# Reshaping a nanobody against YgiN

The surface this nanobody covers on the quinol monooxygenase YgiN from Celerinatantimonas runs across helices, through a loop and onto a strand. It mixes hydrophobic side chains with charged ones and exposed backbone.

Target sequence: MLLAPNDTIRVIALAHAKEGQRDALKQAFIQIIDKVRQEDGCLGYQFHVDQSDPNQFLMDEIWRDQAALDKHGQTDYFLNLVKTIEPLLAEPLLVRVFSPIY

Starting nanobody: QVQLQESGGGLVQPGGSLRLSCAASGSISNALYTGWYRQPPGKQREWVATISKVDYPNYADSVKGRFAISRDNAKNTVYLQMNDLKPEDTAVYYCNAQSLGRDSWGQGTQVTVSS

In silico complex, binder last:
């Protein structure tokens, strides 16, 4: 979904694993992908690893609107993900939210 | 949007302690992270400590063992207990609440550690 409607929102979430924890971090995210993709307001959800740093991951997300993203943040599987990854992260998740402009 | 106000900064000698408070104008229980950043003189703002939505605290290496973050959701307040303070801890300390799609920042409180 390269071209999302201008009234959607795009989320980039960066997760940086502690040394030795990248496989655990990766698996924790993978386990929720299908559930997130089935959410009514989820238009895209794709997990990436940095080509130069195997401890750095990126979730590329497209949501219908802020209400959809808020609802996602309250799901039991997202809250469980947050709990699972906290000890695995070298730093807090970096989450940035964008509006399409072209 | 939540408004944040820091308090508890001041001048302290090396080895001393301070407790910072961050009062929120509304609920912070939905924030993914709530915590503290600091800006030392002439440097960029840097992460200090966060407490997650599930009450997991995390710390920058430079403050581990000396600082403790806590949260009181009933009071919509986050605390930073700073012990064994060092001159390099001198900075403006900012409270931050990060929700999905929403960031809130306080105006900052000065902490100065000097003999």

The nanobody's binding loops, CDR1 to CDR3, all take part, and its framework residue Trp47 rests against target Glu91 and Pro92. Numbering is sequential along each chain and follows no antibody scheme.

All structures and binding effects here are predicted by computer, and none has been measured. Each mutant carries substitutions in the nanobody and is compared with the incumbent, the leading design at that point.

## 1. Ser52 in CDR2

Problem: Binder Ser52 sits against target Glu86 and hydrogen bonds to it. What does S52R do?

Solution: Computed binding drops sharply, and the mutant has no reliable docked position. Arginine complements glutamate in charge, but it is probably too long for a space that serine fits closely.

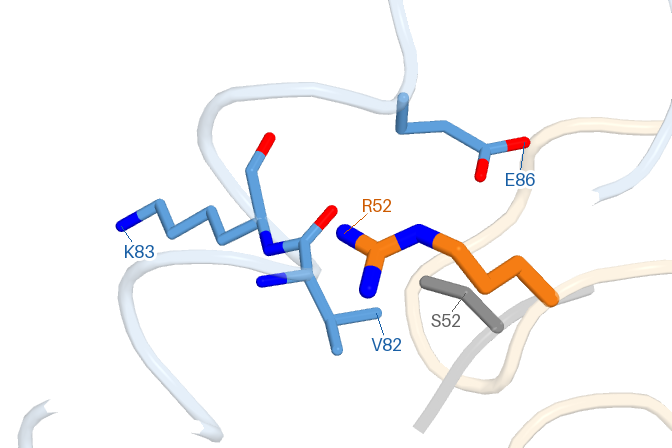
S52R beside target Val82, Lys83 and Glu86, with the old side chain gray, the new one orange and the target's residues blue. These views use one predicted model apiece and draw its polar contacts as dashes; the discussion ignores those that don't recur across predictions.

## 2. Positions 58, 100 and 102

Problem: Binder Asn58 grazes target Glu86 and Leu89, Leu100 lies against target Leu69 and Phe78, and Arg102 forms a salt bridge with target Asp70. How do N58G, L100P and R102S fare together?

Solution: Predicted binding is essentially unchanged, so the incumbent stays. Pro100 still meets target Leu69, while Gly58 and Ser102 make no lasting contact. The salt bridge appears dispensable, perhaps because exposed charges are already well served by water.

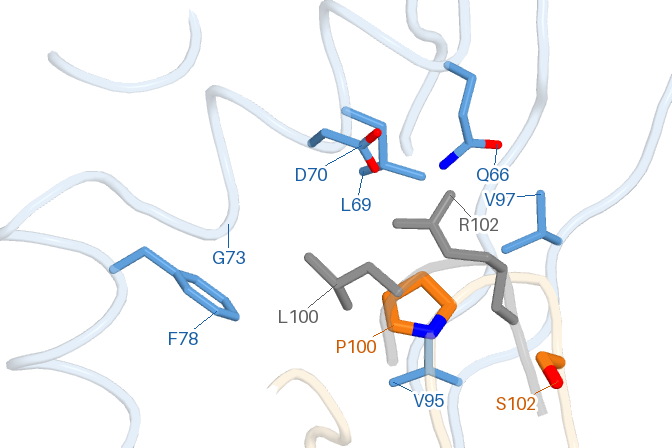
L100P and R102S near target Leu69, Asp70 and Phe78.

## 3. Positions 32, 52 and 56

Problem: Binder Leu32 touches target Phe78 and Val82, Ser52 bonds to target Glu86, and Tyr56 covers target Glu86 and Pro87. What follows from L32I, S52K and Y56V?

Solution: The set is predicted to be severely damaging, leaving no trustworthy complex. Lysine may crowd position 52 as arginine seems to, though the other substitutions could contribute.

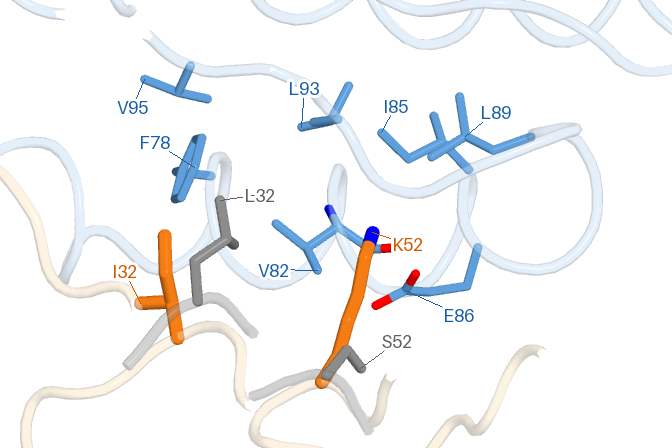
S52K and L32I laid onto the earlier design's pose, near target Phe78, Val82 and Glu86.

## 4. Tyr33 in CDR1

Problem: Binder Tyr33 lies against target Pro92 and Leu93 and hydrogen bonds to the Leu93 backbone. What is the effect of Y33N?

Solution: This substitution alone is expected to reduce affinity greatly, and the docking becomes uncertain. Asparagine can hydrogen bond, but it likely lacks the reach and broad ring needed here.

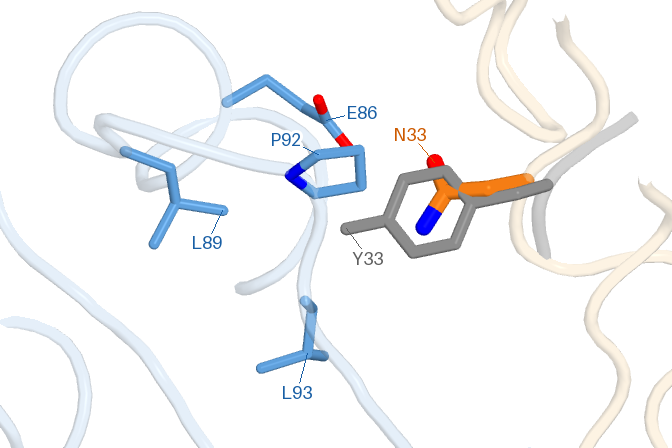
Y33N with target Leu89, Pro92 and Leu93.

## 5. Positions 54, 56 and 101

Problem: Binder Val54 touches target Lys83, Tyr56 covers target Glu86 and Pro87, and Gly101 brushes target Gln66, Leu69 and Val97. How does a mutant with V54K, Y56F and G101Y compare?

Solution: Predicted binding is much reduced, and no convincing arrangement emerges. A lysine beside target Lys83 could be repelled, or tyrosine could crowd CDR3, but the effects cannot be separated.

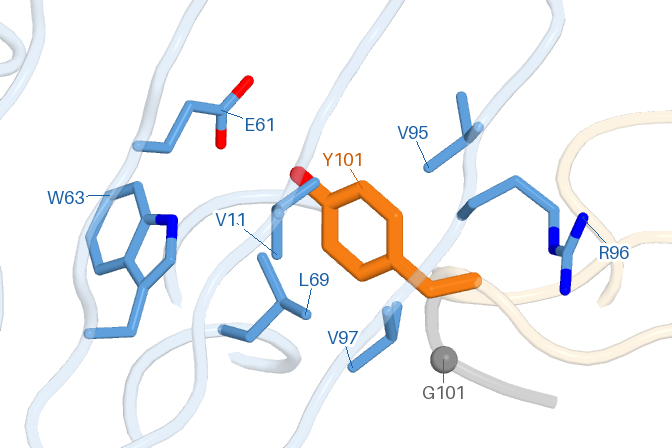
G101Y superimposed on the earlier design's pose, near target Leu69, Val95 and Val97.

## 6. Positions 98, 100 and 101

Problem: In CDR3, Gln98 just reaches target Leu93, Leu100 meets target Leu69 and Phe78, and Gly101 skims the surface. What happens with Q98F, L100S and G101L?

Solution: Computed binding goes down steeply, with no dependable placement on the target. One possibility is that the loop loses hydrophobic contact at 100 while gaining awkward bulk on either side.

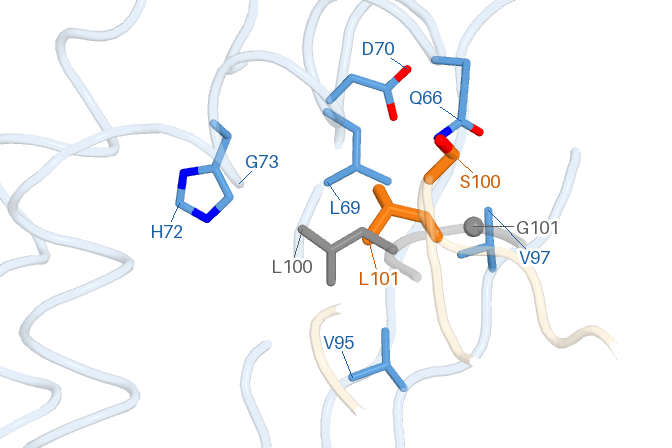
L100S and G101L placed on the earlier design's pose, by target Gln66, Leu69 and Val97.

## 7. Positions 58, 100 and 101

Problem: Binder Asn58 and Gly101 touch the target lightly, while Leu100 sits on target Leu69 and Phe78. What do N58V, L100H and G101S bring?

Solution: They are predicted to diminish binding strongly, and the complex is poorly defined. Polar histidine may suit the greasy patch badly, although it is not tested alone.

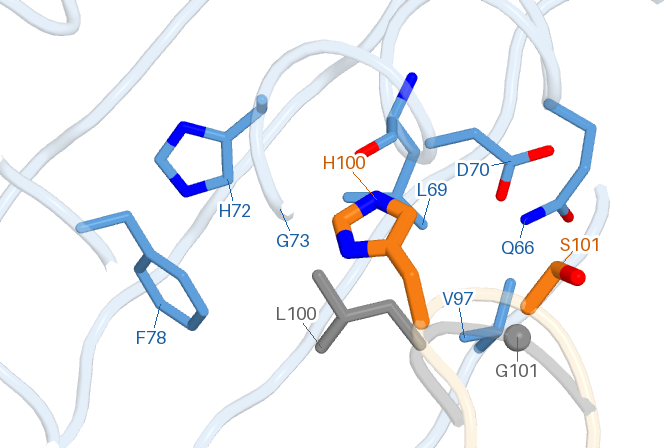
L100H and G101S overlaid on the earlier design's pose, near target Leu69, His72 and Phe78.

## 8. Positions 32, 100 and 102

Problem: Binder Leu32 and Leu100 both contact target Phe78, and Arg102 pairs with target Asp70. Where do L32Y, L100Y and R102K lead?

Solution: A large loss of affinity is expected, and no credible binding mode remains. Since lysine keeps the charge, the likelier cause is the two tyrosines overfilling the space around target Phe78.

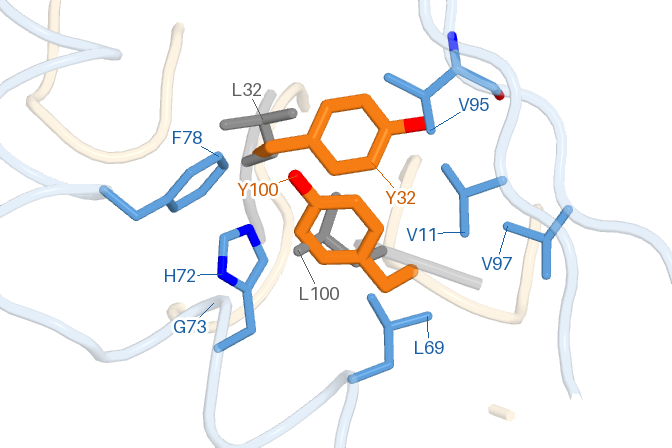
L100Y and L32Y around target Leu69, His72 and Phe78.

## 9. Positions 52, 101 and 102

Problem: Binder Ser52 bonds to target Glu86, Gly101 lightly touches target Gln66, Leu69 and Val97, and Arg102 bridges to target Asp70. What comes of S52Q, G101Q and R102Y?

Solution: The combination is predicted to be highly damaging, and its position on the target is unresolved. This again fits a size limit at 52, without isolating it.

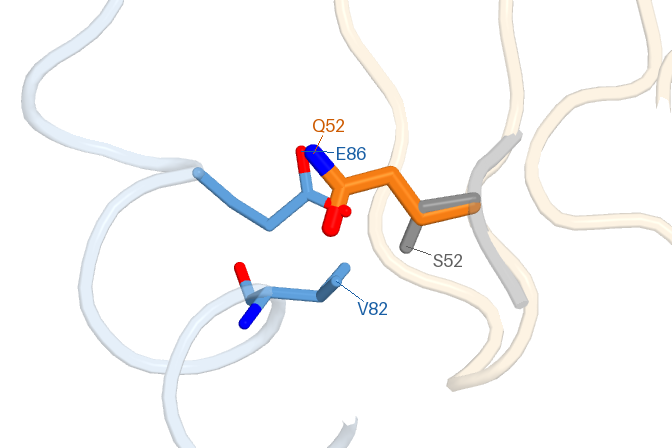
S52Q laid onto the earlier design's pose, beside target Val82 and Glu86.

## 10. Val54 in CDR2

Problem: Binder Val54 leans on target Lys83. What does V54N change?

Solution: The substitution is predicted to be tolerated, with no clear gain, and the incumbent remains. Asn54 keeps the target Lys83 contact and also meets and hydrogen bonds to target Glu86. The new bond may only repay the cost of taking polar groups out of water.

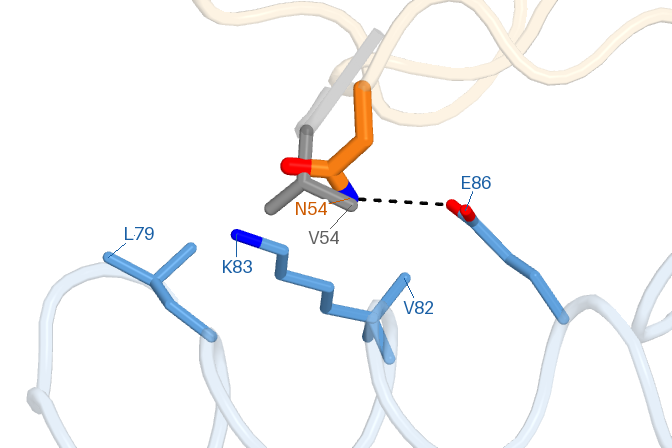
V54N next to target Lys83 and Glu86.

## 11. Positions 54, 58 and 102

Problem: Binder Val54 contacts target Lys83, Asn58 grazes target Glu86 and Leu89, and Arg102 pairs with target Asp70. How do V54F, N58Q and R102Y perform?

Solution: Predicted binding is improved, and this mutant becomes the incumbent. Phe54 spreads over target Leu79, Val82, Lys83 and Glu86, Gln58 hydrogen bonds to the target Leu89 backbone, and Tyr102 has no stable partner. The new contacts apparently outweigh losing the salt bridge, the contact of binder Leu32 with target Val82, and the hydrogen bond of binder Tyr33.

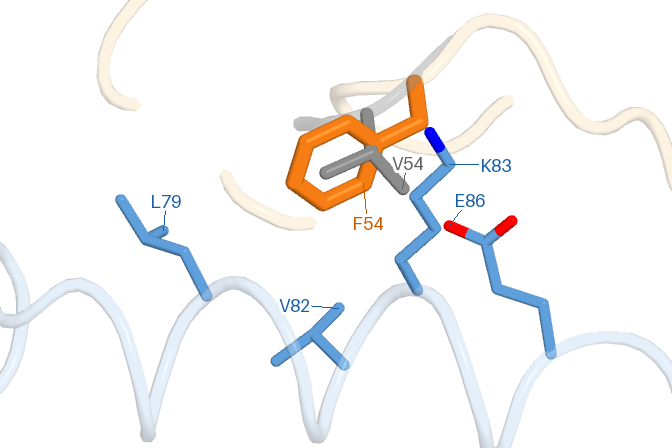
V54F among target Leu79, Val82, Lys83 and Glu86.

## 12. Positions 56, 100 and 101

Problem: Binder Tyr56 covers target Glu86 and Pro87, Leu100 meets target Leu69 and Phe78, and Gly101 now brushes only target Gln66. What results from Y56H, L100V and G101A?

Solution: Computed binding falls a long way. His56 loses target Pro87, yet Val100 adds target Gly73, Ala101 meets target Leu69, and binder Gln98 bonds to the target Leu93 backbone. The lost proline contact may matter, but the contacts do not explain so large a drop.

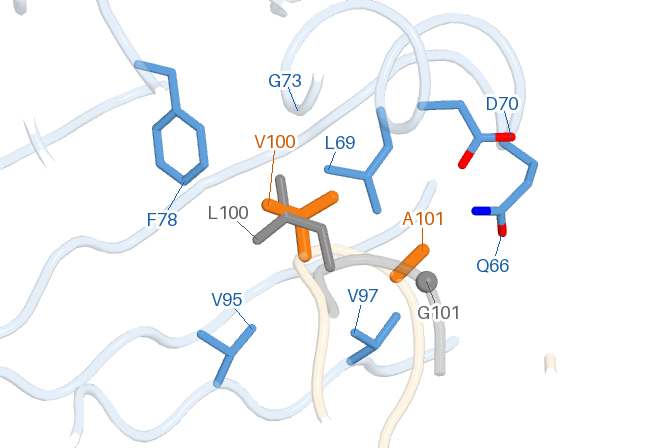
L100V and G101A near target Leu69, Gly73 and Phe78.

## 13. Positions 33, 56 and 100

Problem: Binder Tyr33 rests on target Leu93, Tyr56 on target Glu86 and Pro87, and Leu100 on target Leu69 and Phe78. What do Y33A, Y56E and L100E do?

Solution: They are expected to reduce affinity drastically, and no reliable complex forms. Plausibly all hurt, since a ring disappears, one acid faces target Glu86, and another lands on a hydrophobic patch.

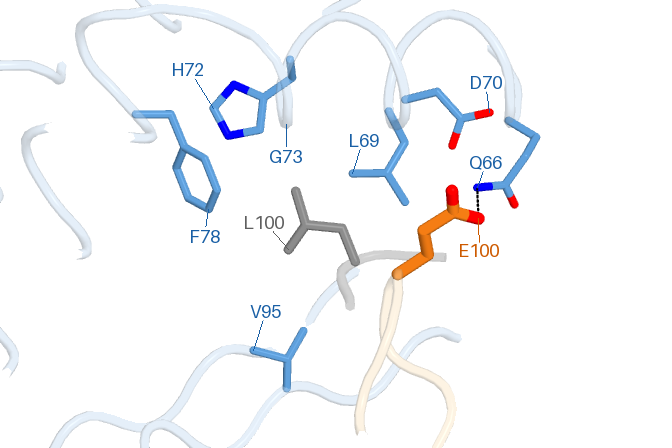
L100E near target Leu69, Asp70 and Phe78.

## 14. Gln58 in CDR2

Problem: Binder Gln58 hydrogen bonds to the backbone of target Leu89. How does Q58M compare?

Solution: It is predicted to boost binding, giving a new incumbent. Met58 trades that bond for contact with target Pro92, and binder Tyr33 regains its bond to the target Leu93 backbone. A flexible nonpolar chain probably suits the proline ring and may help the tyrosine settle.

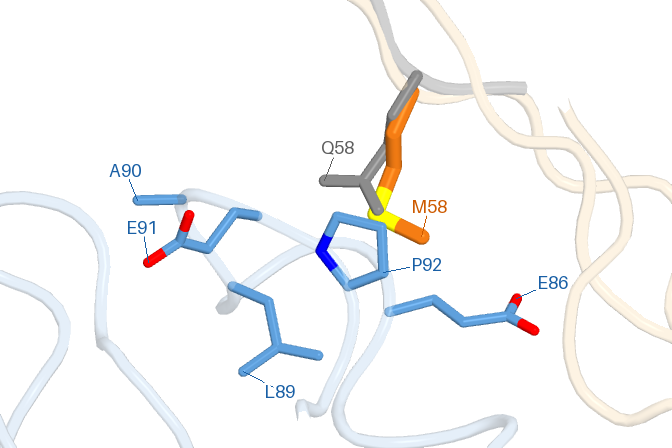
Q58M alongside target Leu89, Glu91 and Pro92.

## 15. Positions 33, 50 and 54

Problem: Binder Tyr33 and Thr50 both touch target Pro92, Tyr33 also bonds to the target Leu93 backbone, and Phe54 spans target Leu79, Val82, Lys83 and Glu86. What about Y33F, T50L and F54S?

Solution: Predicted binding is reduced. Phe33 retains only its contact with target Leu93, Leu50 stays on target Pro92, and Ser54 offers just a hydrogen bond to target Glu86. The missing hydroxyl at 33 and the smaller footprint at 54 are both plausible causes.

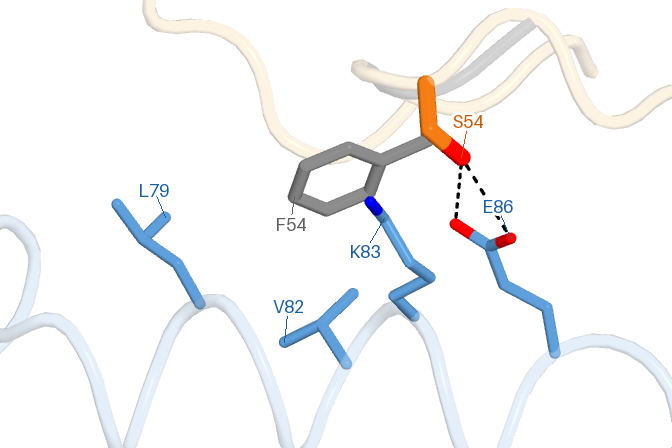
F54S with target Leu79, Val82, Lys83 and Glu86.

## 16. Gly101 in CDR3

Problem: Binder Gly101 makes glancing contact with target Gln66. What is the effect of G101N?

Solution: Computed binding holds about level, and the incumbent keeps its place. Asn101 only skims target Gln66 and Asp70. Glycine therefore seems optional here, although every earlier mutant replacing it also changed other positions and fared badly.

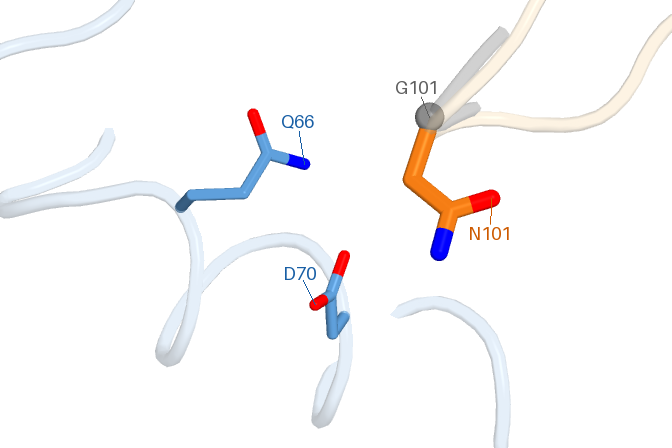
G101N near target Gln66 and Asp70.

## 17. Leu32 in CDR1

Problem: Binder Leu32 nestles against target Phe78. What happens with L32Q?

Solution: The substitution is predicted to diminish binding. Gln32 makes only faint contact with target Phe78, Val82 and Leu93. These neighbors are all hydrophobic, so an amide probably finds little to replace the water it gives up.

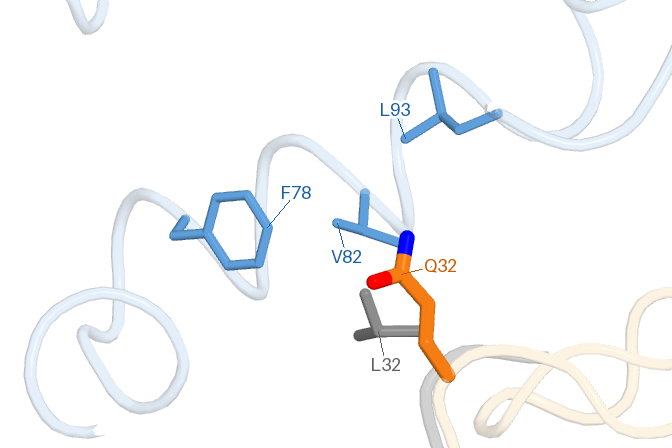
L32Q among target Phe78, Val82 and Leu93.

## 18. Phe54 in CDR2

Problem: Binder Phe54 lies across target Leu79, Val82, Lys83 and Glu86. What does F54V, a return to the starting residue, do?

Solution: Computed binding goes down markedly. Val54 reaches only target Lys83, and the renewed contact of binder Leu32 with target Val82 does not compensate. The ring's wider coverage likely contributed to the gain in mutant 11.

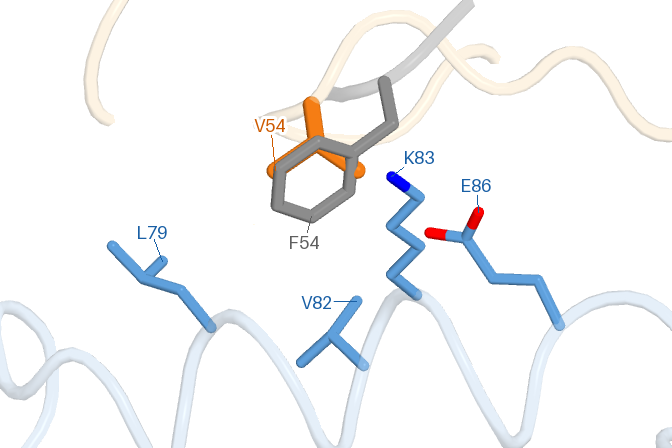
F54V facing target Leu79, Val82, Lys83 and Glu86.

## 19. Positions 53, 54 and 99

Problem: Binder Lys53 touches target Leu79, Phe54 covers the same helix, and Ser99 has no regular contact. How do K53I, F54N and S99N fare?

Solution: The trio is predicted to be advantageous and becomes the incumbent. Ile53 grazes target Val82, Asn54 contacts target Lys83 and Glu86 and hydrogen bonds to the latter, and Asn99 remains unengaged. The backbone of binder Leu100 gains a hydrogen bond to target Gln66. Asparagine merely matched valine in mutant 10, so the gain may depend on the surrounding substitutions, and none can take sole credit.

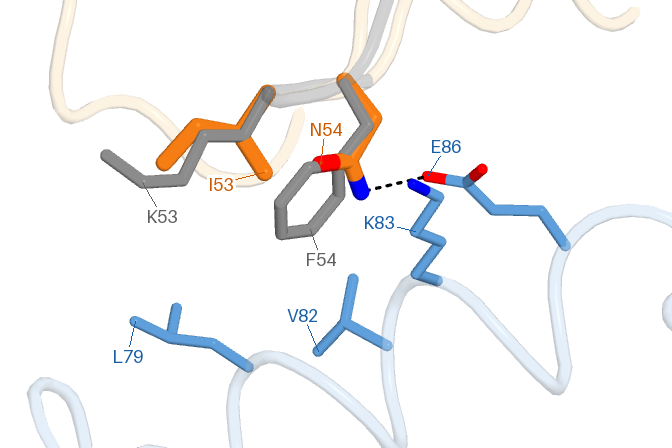
F54N and K53I near target Leu79, Val82, Lys83 and Glu86.

## What the predictions favor on YgiN

Mutant 19 is the best design overall, with a confidently modelled interface and predicted binding far above that of the start. It carries K53I, V54N, N58M, S99N and R102Y.

Final nanobody: QVQLQESGGGLVQPGGSLRLSCAASGSISNALYTGWYRQPPGKQREWVATISINDYPMYADSVKGRFAISRDNAKNTVYLQMNDLKPEDTAVYYCNAQNLGYDSWGQGTQVTVSS

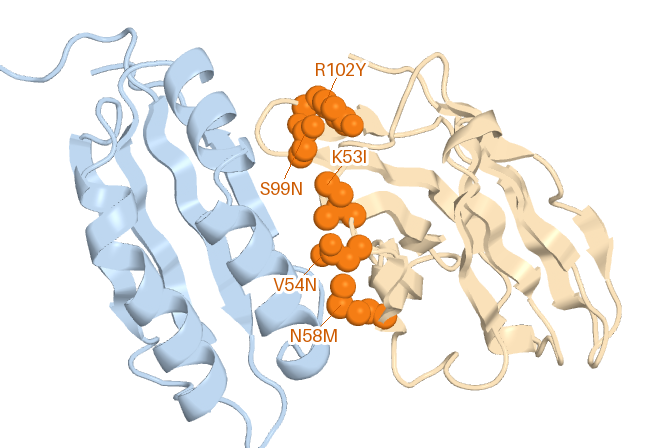
The whole final complex, with the target pale blue, the binder pale orange and side chains that differ from the start as orange spheres.

Around target Pro92 and Leu93, the predictions favor tyrosine at binder position 33, which supplies both a ring and a hydrogen bond to the backbone. Nonpolar methionine at 58 joins binder Trp47 and Thr50 against the proline.

At target Glu86, they favor a small hydrogen-bonding serine at binder position 52, with Tyr56 extending over target Pro87, though 56 is never changed alone. Position 54 accepts different chemistry depending on context: a broad phenylalanine, or an asparagine that touches target Lys83 and bonds to Glu86.

The patch around target Leu69 and Phe78 appears to prefer moderately sized hydrophobic residues, with leucine retained at binder positions 32 and 100. Proline at 100 is tolerated in one combination, while a mutant with valine there fares poorly. Position 101 allows asparagine, and the salt bridge from 102 is expendable.

The predictions argue against long side chains at 52, removing the ring at 33, and polar residues facing target Phe78, although the evidence at 100 comes only from combined substitutions.